# Substitutions in a minibinder against a putative endoribonuclease L-PSP protein

## The starting design

The starting design was a helical minibinder of 94 residues, set against a putative endoribonuclease L-PSP protein. Every structure and outcome described here was computed, so the comparisons reflect predictions and not measured affinities.

Target sequence: MARRLISSGSAFESAIGYSRAVVSGDWVFVSGCTGYDYAANTLPTGVVDQAEQCLRNIAAALTEANASVDDVVRVRYILPDRRDFPLVWPVLRRWFAAARPAATMMQAGLLEEAMKIEVEVMARKREGGAGGEAGEKMSDASEADVVNL

Starting binder sequence: MSVEEIEKLAEKLAEKLEELLEALDKGEIDIDDFIYKVGMNAVLLFGDGYQEIYSKYIDKLKEFDDDSDIEEIREVLEEFIEELEEKAIENALQ

Predicted complex (target, then binder):
């Protein structure tokens, strides 16, 4: 299978030798995206705004690969402070409502102290180019489930 | 959602947060685990639409440590629940 390298405007790509995404057959592997807003040349201060921007950056890379967020099958969320995870939960749910990918959530340090979340995804393009039917509705958690957290 | 349903959600959140505060007071969980669980329970019960309130109170709670006065923490939790309830009722009446 031929590999295609997708680049973005990030200075780190040329400096350390990585791609924004790699397309291999039907698969798209997107490098971890932080919340950096390249259009504004800023990093939002809050984790919710950073999470929104992470997903916008991922969606842009997927679009360039002829895929969409609805094609995502695997996601990893990396947060230095686990106390921030409930704050981003609704953002993540909204973006992945259709794809419902297999997920890992972990607490780990990121390269810059101001970075509060980094997200990486793997997507698989669907035959025929159409996104699948909308994923199953996310069921509401029962009142009992809140005790287990 | 009716005002009565909102009031019951607030009572349920208050019960859950008091259980967590008691666990913190007994040393069964530490302050970081407490804050994490407060946020998870709040978002699970009240859902989307309250992110500014969640962020405000999670930031306030981050000011505490394991040596903090439990009653000061309780006051913040009471404010959190009250603000969530008031906003939800305001939304329901529009």
């Amino acid at each position: 299978m031929a590999r295609r390298l997708i680049s973005s405007g990030s200075a780190f790509e040329s400096a350390i030798g990585y791609s924004r995404a790699v397309v291999s057959g039907d698969w798209v592997f997107v490098s971890g995206c932080t919340g950096y807003d390249y259009a504004a040349n800023t990093l939002p201060t809050g984790v919710v705004d950073q999470a929104e921007q992470c997903l916008r950056n991922i969606a842009a890379a997927l679009t360039e690969a002829n895929a969409s967020v609805d094609d995502v099958v695997r996601v990893r969320y990396i947060l230095p402070d686990r106390r921030d995870f409930p704050l981003v939960w609704p953002v993540l749910r909204r973006w992945f409502a259709a794809a419902r990918p297999a997920a890992t959530m972990m607490q780990a340090g990121l390269l810059e102290e101001a970075m509060k979340i980094e997200v990486e995804v793997m997507a698989r393009k669907r035959e025929g180019g159409a996104g699948g039917e909308a994923g199953e509705k996310m069921s509401d958690a029962s009142e009992a489930d809140v005790v287990n957290l | 959602m009716s005002v009565e349903e909102i009031e019951k959600l607030a009572e349920k959140l208050a019960e859950k947060l008091e259980e967590l505060l008691e666990a913190l007071d007994k040393g069964e969980i530490d302050i970081d685990d407490f804050i994490y669980k407060v946020g998870m329970n709040a978002v699970l019960l009240f859902g989307d639409g309250y992110q500014e309130i969640y962020s405000k109170y999670i930031d306030k709670l981050k000011e505490f440590d394991d040596d903090s006065d439990i009653e000061e923490i309780r006051e913040v939790l009471e404010e959190f629940i009250e603000e969530l309830e008031e906003k939800a009722i305001e939304n329901a009446l529009q």

Binder helix 2 supplied much of the interface. Its Asp32 and Asp33 formed salt bridges with target Arg83 and Arg82, respectively, while its Ile35, Tyr36, Met40 and Val43 lay along the target stretch from Arg82 to Pro90. On binder helix 3, Ile58 rested against target Leu87, and Lys62 paired with target Asp81 and Asp84. Binder Lys12, Lys37, Asn41 and Leu44 met the target's C-terminal segment.

Each step was made on, and compared with, the best design so far, called the template.

## Helix 3 and the edges of the interface

In step 1, p.Ser55Val was predicted to bind better and became the template. Binder Ser55, on helix 3, had only grazed target Val48 and Leu87, whereas valine settled against Leu87. Exchanging a hydroxyl for a compact, branched hydrocarbon probably suited this nonpolar patch.

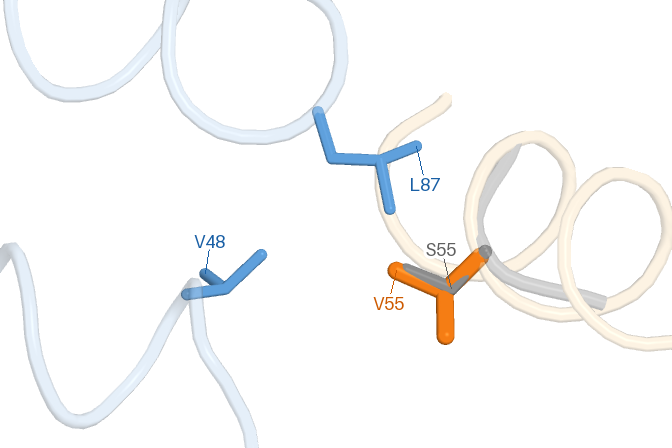
Binder p.Ser55Val beside target Val48 and Leu87, with the old side chain in gray, the new one in orange and target residues in blue. Only one of the repeated predictions is pictured each time, with dashes for its possible hydrogen bonds; some don't hold up in repeat predictions, and the text doesn't count them.

Step 2, p.Lys62Tyr, was predicted to be severely damaging. Binder Lys62 had bridged target Asp81 and Asp84 while lying against Arg83, and the tyrosine variant could not be placed reliably on the target. Loss of the positive charge beside two carboxylates was a likely cause, perhaps compounded by the bulk of the ring.

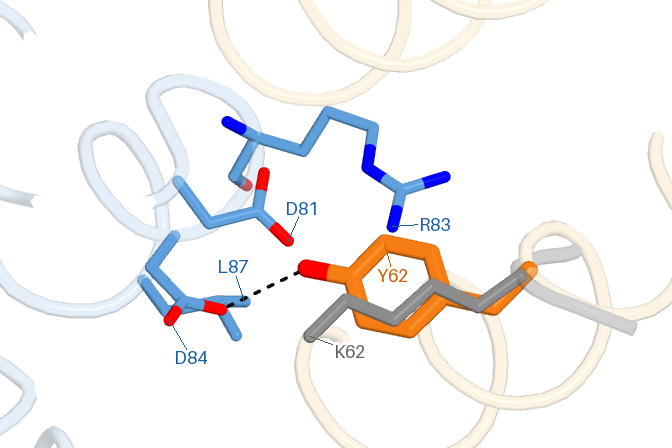
Binder p.Lys62Tyr with target Asp81, Arg83, Asp84 and Leu87.

The p.Leu45Arg substitution in step 3 was predicted to be tolerated, without a gain, and was not kept. Binder Leu45, on helix 2, had no consistent partner, while arginine reached target Val146. Elsewhere, binder Lys12 gained a salt bridge to target Glu143, and binder Lys16 gained hydrogen bonds to the backbone of target Val147 and Leu149. These additions along the target's C-terminal segment apparently counted for little.

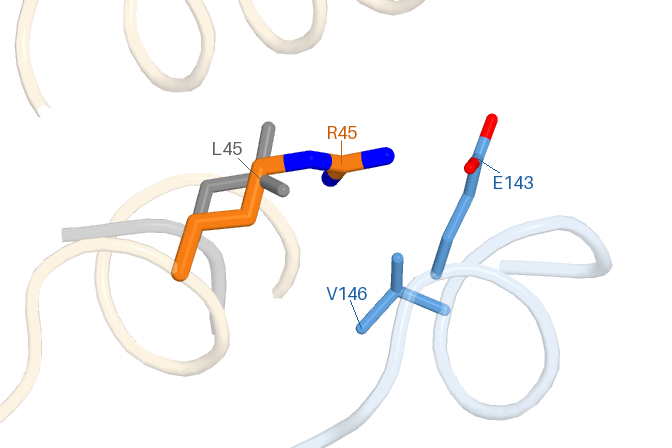
Binder p.Leu45Arg with target Glu143 and Val146.

## The charged patch around target Arg83

Step 4, p.Lys62Arg, gave a poorer predicted binder. Arginine preserved the salt bridges to target Asp81 and Asp84, but where lysine had lain against target Arg83, it brought a like charge close to that residue. Repulsion involving the broader guanidinium group may explain the loss. Together with the tyrosine result, this suggested that both charge and shape mattered, and binder Lys62 stayed.

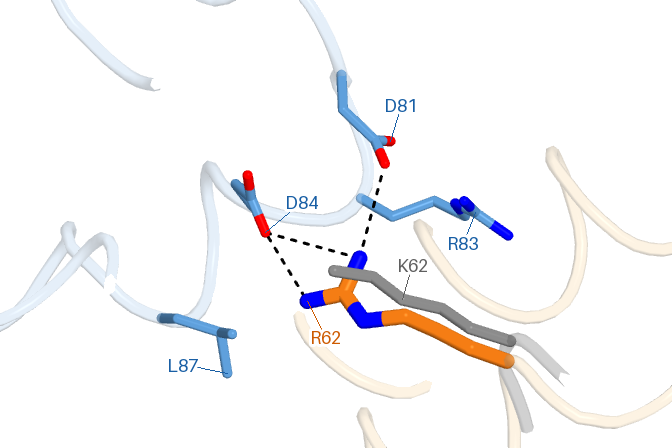
Binder p.Lys62Arg among target Asp81, Arg83, Asp84 and Leu87.

The calculation disfavored p.Asp32Arg in step 5. Binder Asp32 had formed a salt bridge with target Arg83. The new arginine still touched that residue and found a partner in target Asp81, and binder Met40 gained contact with target Phe85. Turning the attraction to target Arg83 into repulsion probably outweighed both gains, and the template kept aspartate.

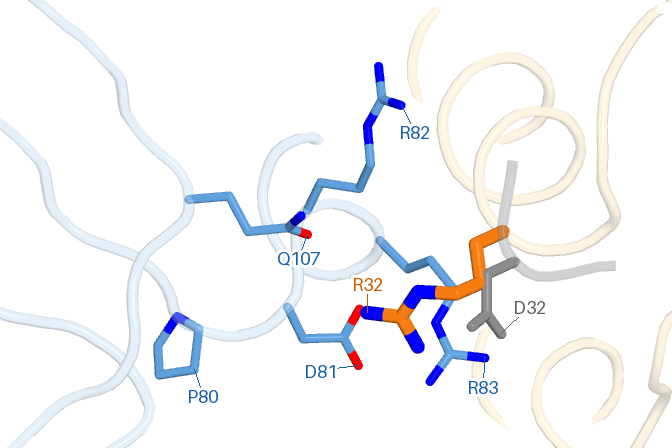
Binder p.Asp32Arg with target residues including Asp81, Arg82 and Arg83.

In step 6, p.Tyr36His left predicted binding about the same and was not adopted. Binder Tyr36 had lain against target Arg82, Arg83 and Pro86, and histidine retained the contacts with Arg82 and Pro86. The smaller ring seemed to cover enough of this surface to stand in for tyrosine.

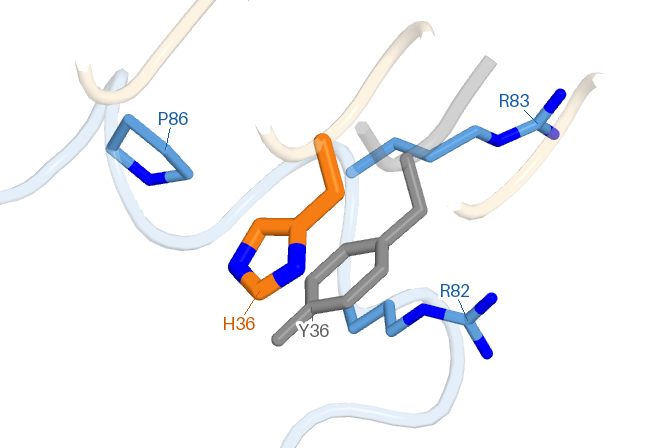
Binder p.Tyr36His beside target Arg82, Arg83 and Pro86.

## Along helix 2

Step 7 combined p.Glu7Tyr/p.Gly39Ala, which was predicted to be advantageous, and both substitutions entered the template. Binder position 7, on helix 1, had no lasting target contact with either side chain. Binder Gly39 had scarcely reached target Pro86, whereas alanine rested against it. The added methyl group, together with alanine's greater preference for helices, offered a plausible explanation, but neither substitution was tested alone and the credit could not be assigned.

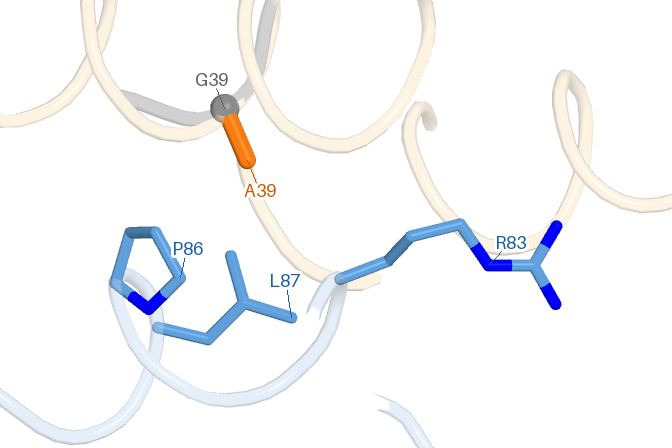
Binder p.Gly39Ala with target Arg83, Pro86 and Leu87, the old binder superimposed on the new pose.

Step 8 applied p.Leu45Arg to the updated template, and the prediction was again neutral. This time neither leucine nor arginine held a consistent contact with the target. Binder position 45 thus appeared indifferent to this exchange in both backgrounds, and leucine remained.

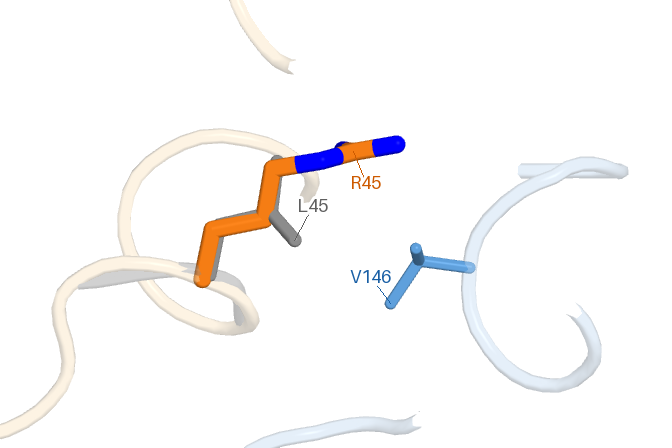
Binder p.Leu45Arg with target Val146, the old binder superimposed on the new pose.

With p.Ile35Trp in step 9, the design was predicted to bind far worse. Binder Ile35 had leaned on target Arg83, and the variant yielded no dependable arrangement of the complex. The large indole may not have fitted where isoleucine sat, although no new contacts were available to confirm this. Isoleucine was retained.

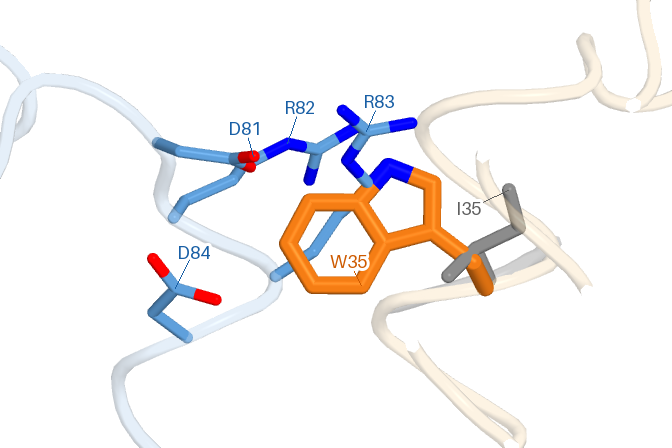
Binder p.Ile35Trp with target Asp81, Arg82, Arg83 and Asp84, the variant superimposed on the earlier design's pose.

## The surface around target Pro90

Step 10, p.Gln51Glu, produced a better predicted binder and was carried forward. Binder Gln51 had touched target Pro90, and glutamate kept that contact while adding target Val48. Binder Asp59 also came near the like charge of target Asp84, which would ordinarily be unfavorable. Broader packing may have helped, but the contacts did not explain why a charged side chain was preferred beside nonpolar residues.

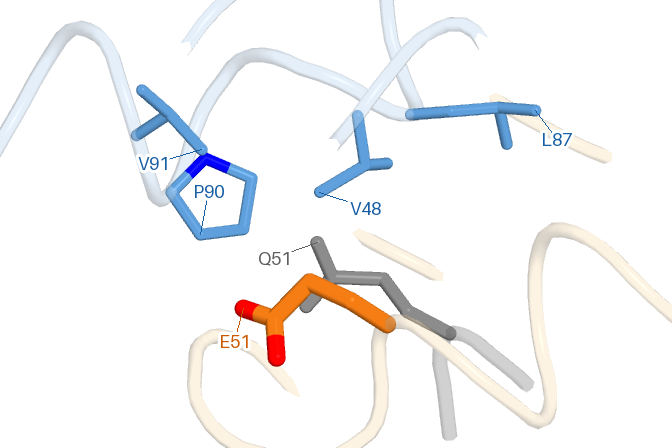
Binder p.Gln51Glu with target Val48, Leu87, Pro90 and Val91.

In step 11, p.Val43Ile was strongly disfavored by the calculation and was discarded. Binder Val43 had nestled among target Pro86, Trp89 and Pro90. Isoleucine kept both prolines but exchanged Trp89 for target Leu87. Farther away, binder Tyr36 lost target Arg82, binder Asp32 gained packing against target Arg83, and binder Asp59 moved away from target Asp84. These scattered changes suggested that one extra methylene in a tight site had shifted how the binder sat.

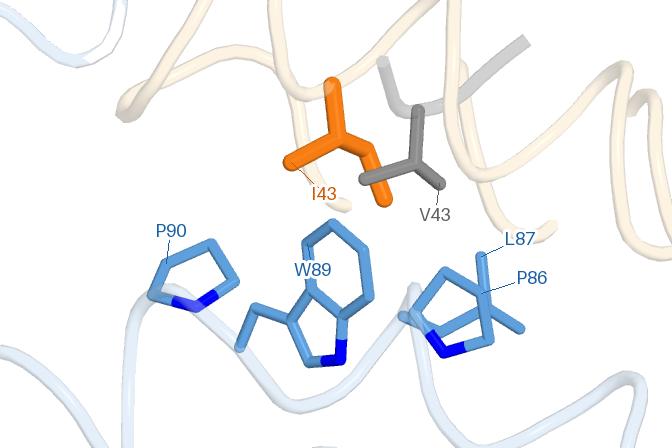
Binder p.Val43Ile among target Pro86, Leu87, Trp89 and Pro90.

## Helices 1 and 3

The p.Leu24His substitution in step 12 made little difference to predicted binding and was not retained. Neither side chain at this position on binder helix 1 engaged the target, which was consistent with the neutral result.

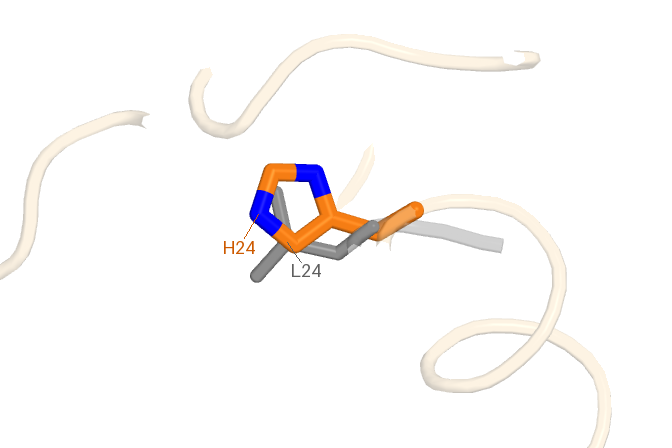
Binder p.Leu24His, with no target residue near enough to be drawn.

Step 13, p.Val55Trp, gave a far poorer predicted binder. In the template, binder Val55 now lay against target Val48, but with tryptophan the position of the binder became uncertain. Since valine had outperformed both serine and tryptophan, the site appeared to suit a nonpolar side chain of modest size, and valine stayed.

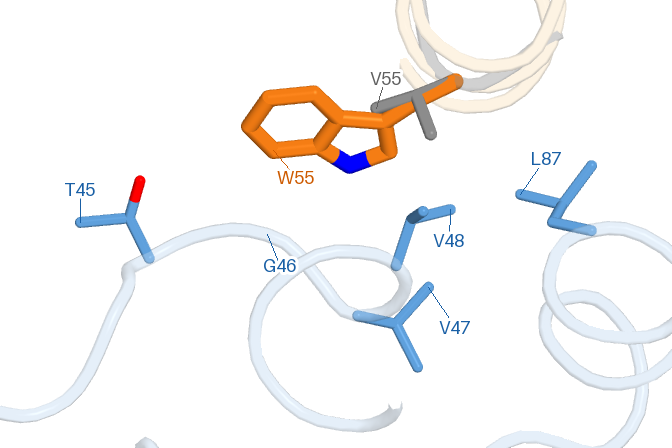
Binder p.Val55Trp with target Thr45, Gly46, Val47, Val48 and Leu87.

In step 14, p.Glu51Asp was predicted to bind worse. Binder Glu51 had spanned target Val48 and Pro90, whereas the shorter aspartate reached only Val48. The close approach of binder Asp59 to target Asp84 disappeared without rescuing the variant. Negative charge alone therefore seemed insufficient at binder position 51, where glutamate, which combines that charge with the length of glutamine, was kept.

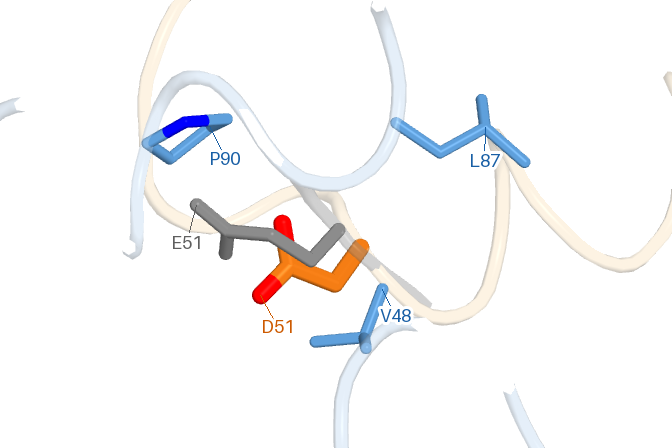
Binder p.Glu51Asp beside target Val48, Leu87 and Pro90.

The pair p.Lys12Leu/p.Tyr54Phe in step 15 was predicted to be damaging, and neither substitution was kept. Binder Lys12 had no persistent target contact in this template, nor did the leucine that replaced it. At binder position 54, both rings merely brushed target Leu87. The contacts did not account for the loss, which could not be traced to either substitution.

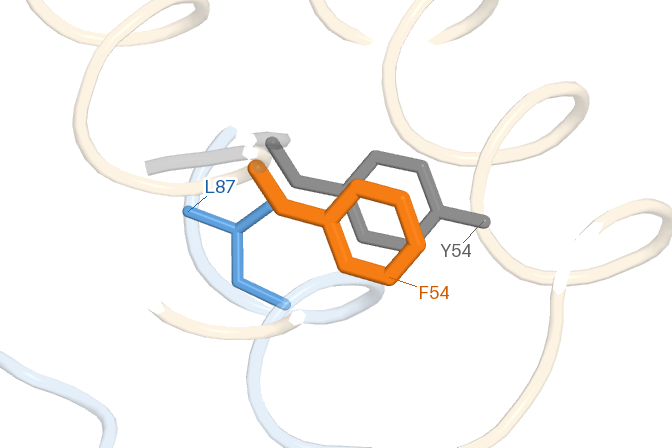
Binder p.Tyr54Phe with target Leu87.

## Helix 2 opposite target Trp89

Step 16, p.Met40Ala, was favored by the calculation and entered the template. Binder Met40 had contacted target Trp89, and alanine met both Trp89 and Pro86. Binder Asp32 gained packing against target Arg83, while binder Val43 lost its contact with target Pro86. Removing a long, flexible side chain may have let helix 2 settle more closely against this surface.

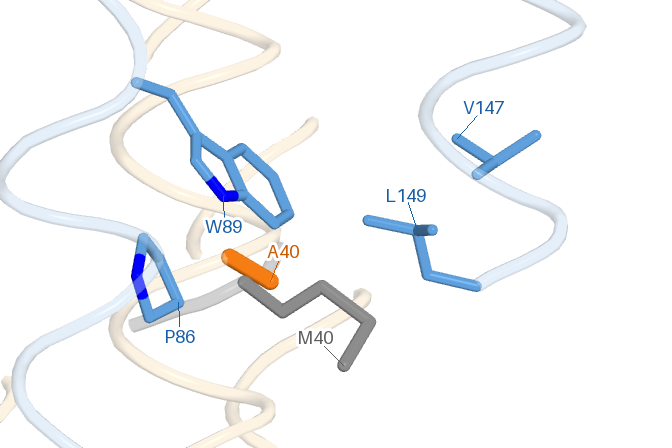
Binder p.Met40Ala with target Pro86, Trp89, Val147 and Leu149.

## The complete interface

The best design overall carried p.Glu7Tyr/p.Gly39Ala/p.Met40Ala/p.Gln51Glu/p.Ser55Val. It was predicted to bind far better than the starting design, and its interface was modelled with confidence.

Final binder sequence: MSVEEIYKLAEKLAEKLEELLEALDKGEIDIDDFIYKVAANAVLLFGDGYEEIYVKYIDKLKEFDDDSDIEEIREVLEEFIEELEEKAIENALQ

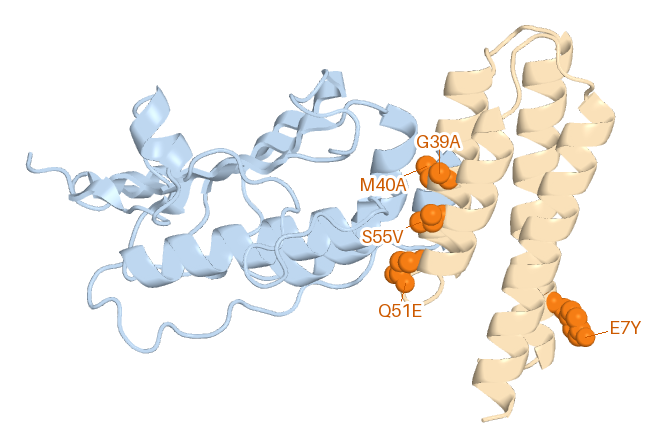
The whole final complex, with the target in pale blue, the binder in pale orange and side chains that differ from the start as orange spheres.

The predictions favored compact nonpolar side chains over the target surface formed by Val48, Pro86, Leu87, Trp89 and Pro90. Binder Ala39, Ala40 and Val43 covered the prolines and tryptophan, although Ala39 was introduced only together with Tyr7. On binder helix 3, glutamate was preferred at position 51, where it reached target Val48 and Pro90. Valine was preferred at binder position 55, although it held no consistent contact in the final model. Binder Leu44 and Ile58 added hydrophobic contacts but were never varied.

At the charged patch, the predictions favored closely matched partners: binder Asp32 for target Arg83, and binder Lys62 for target Asp81 and Asp84. Beside them, binder position 35 suited isoleucine, and position 36 accepted either a tyrosine or a histidine ring. The final salt bridges from binder Lys12, Asp33 and Asp48 to target Glu143, Arg82 and Arg93, respectively, were not tested individually.

The calculation argued against tryptophan at binder positions 35 and 55, tyrosine at 62, arginine at 32 or 62 near target Arg83, a shorter acid at 51, and even the small enlargement to isoleucine at 43. Extra contacts with the target's C-terminal segment brought no predicted gain. Overall, the favored binder offered small, well-fitted side chains at the center of the interface and complementary charges at its edge.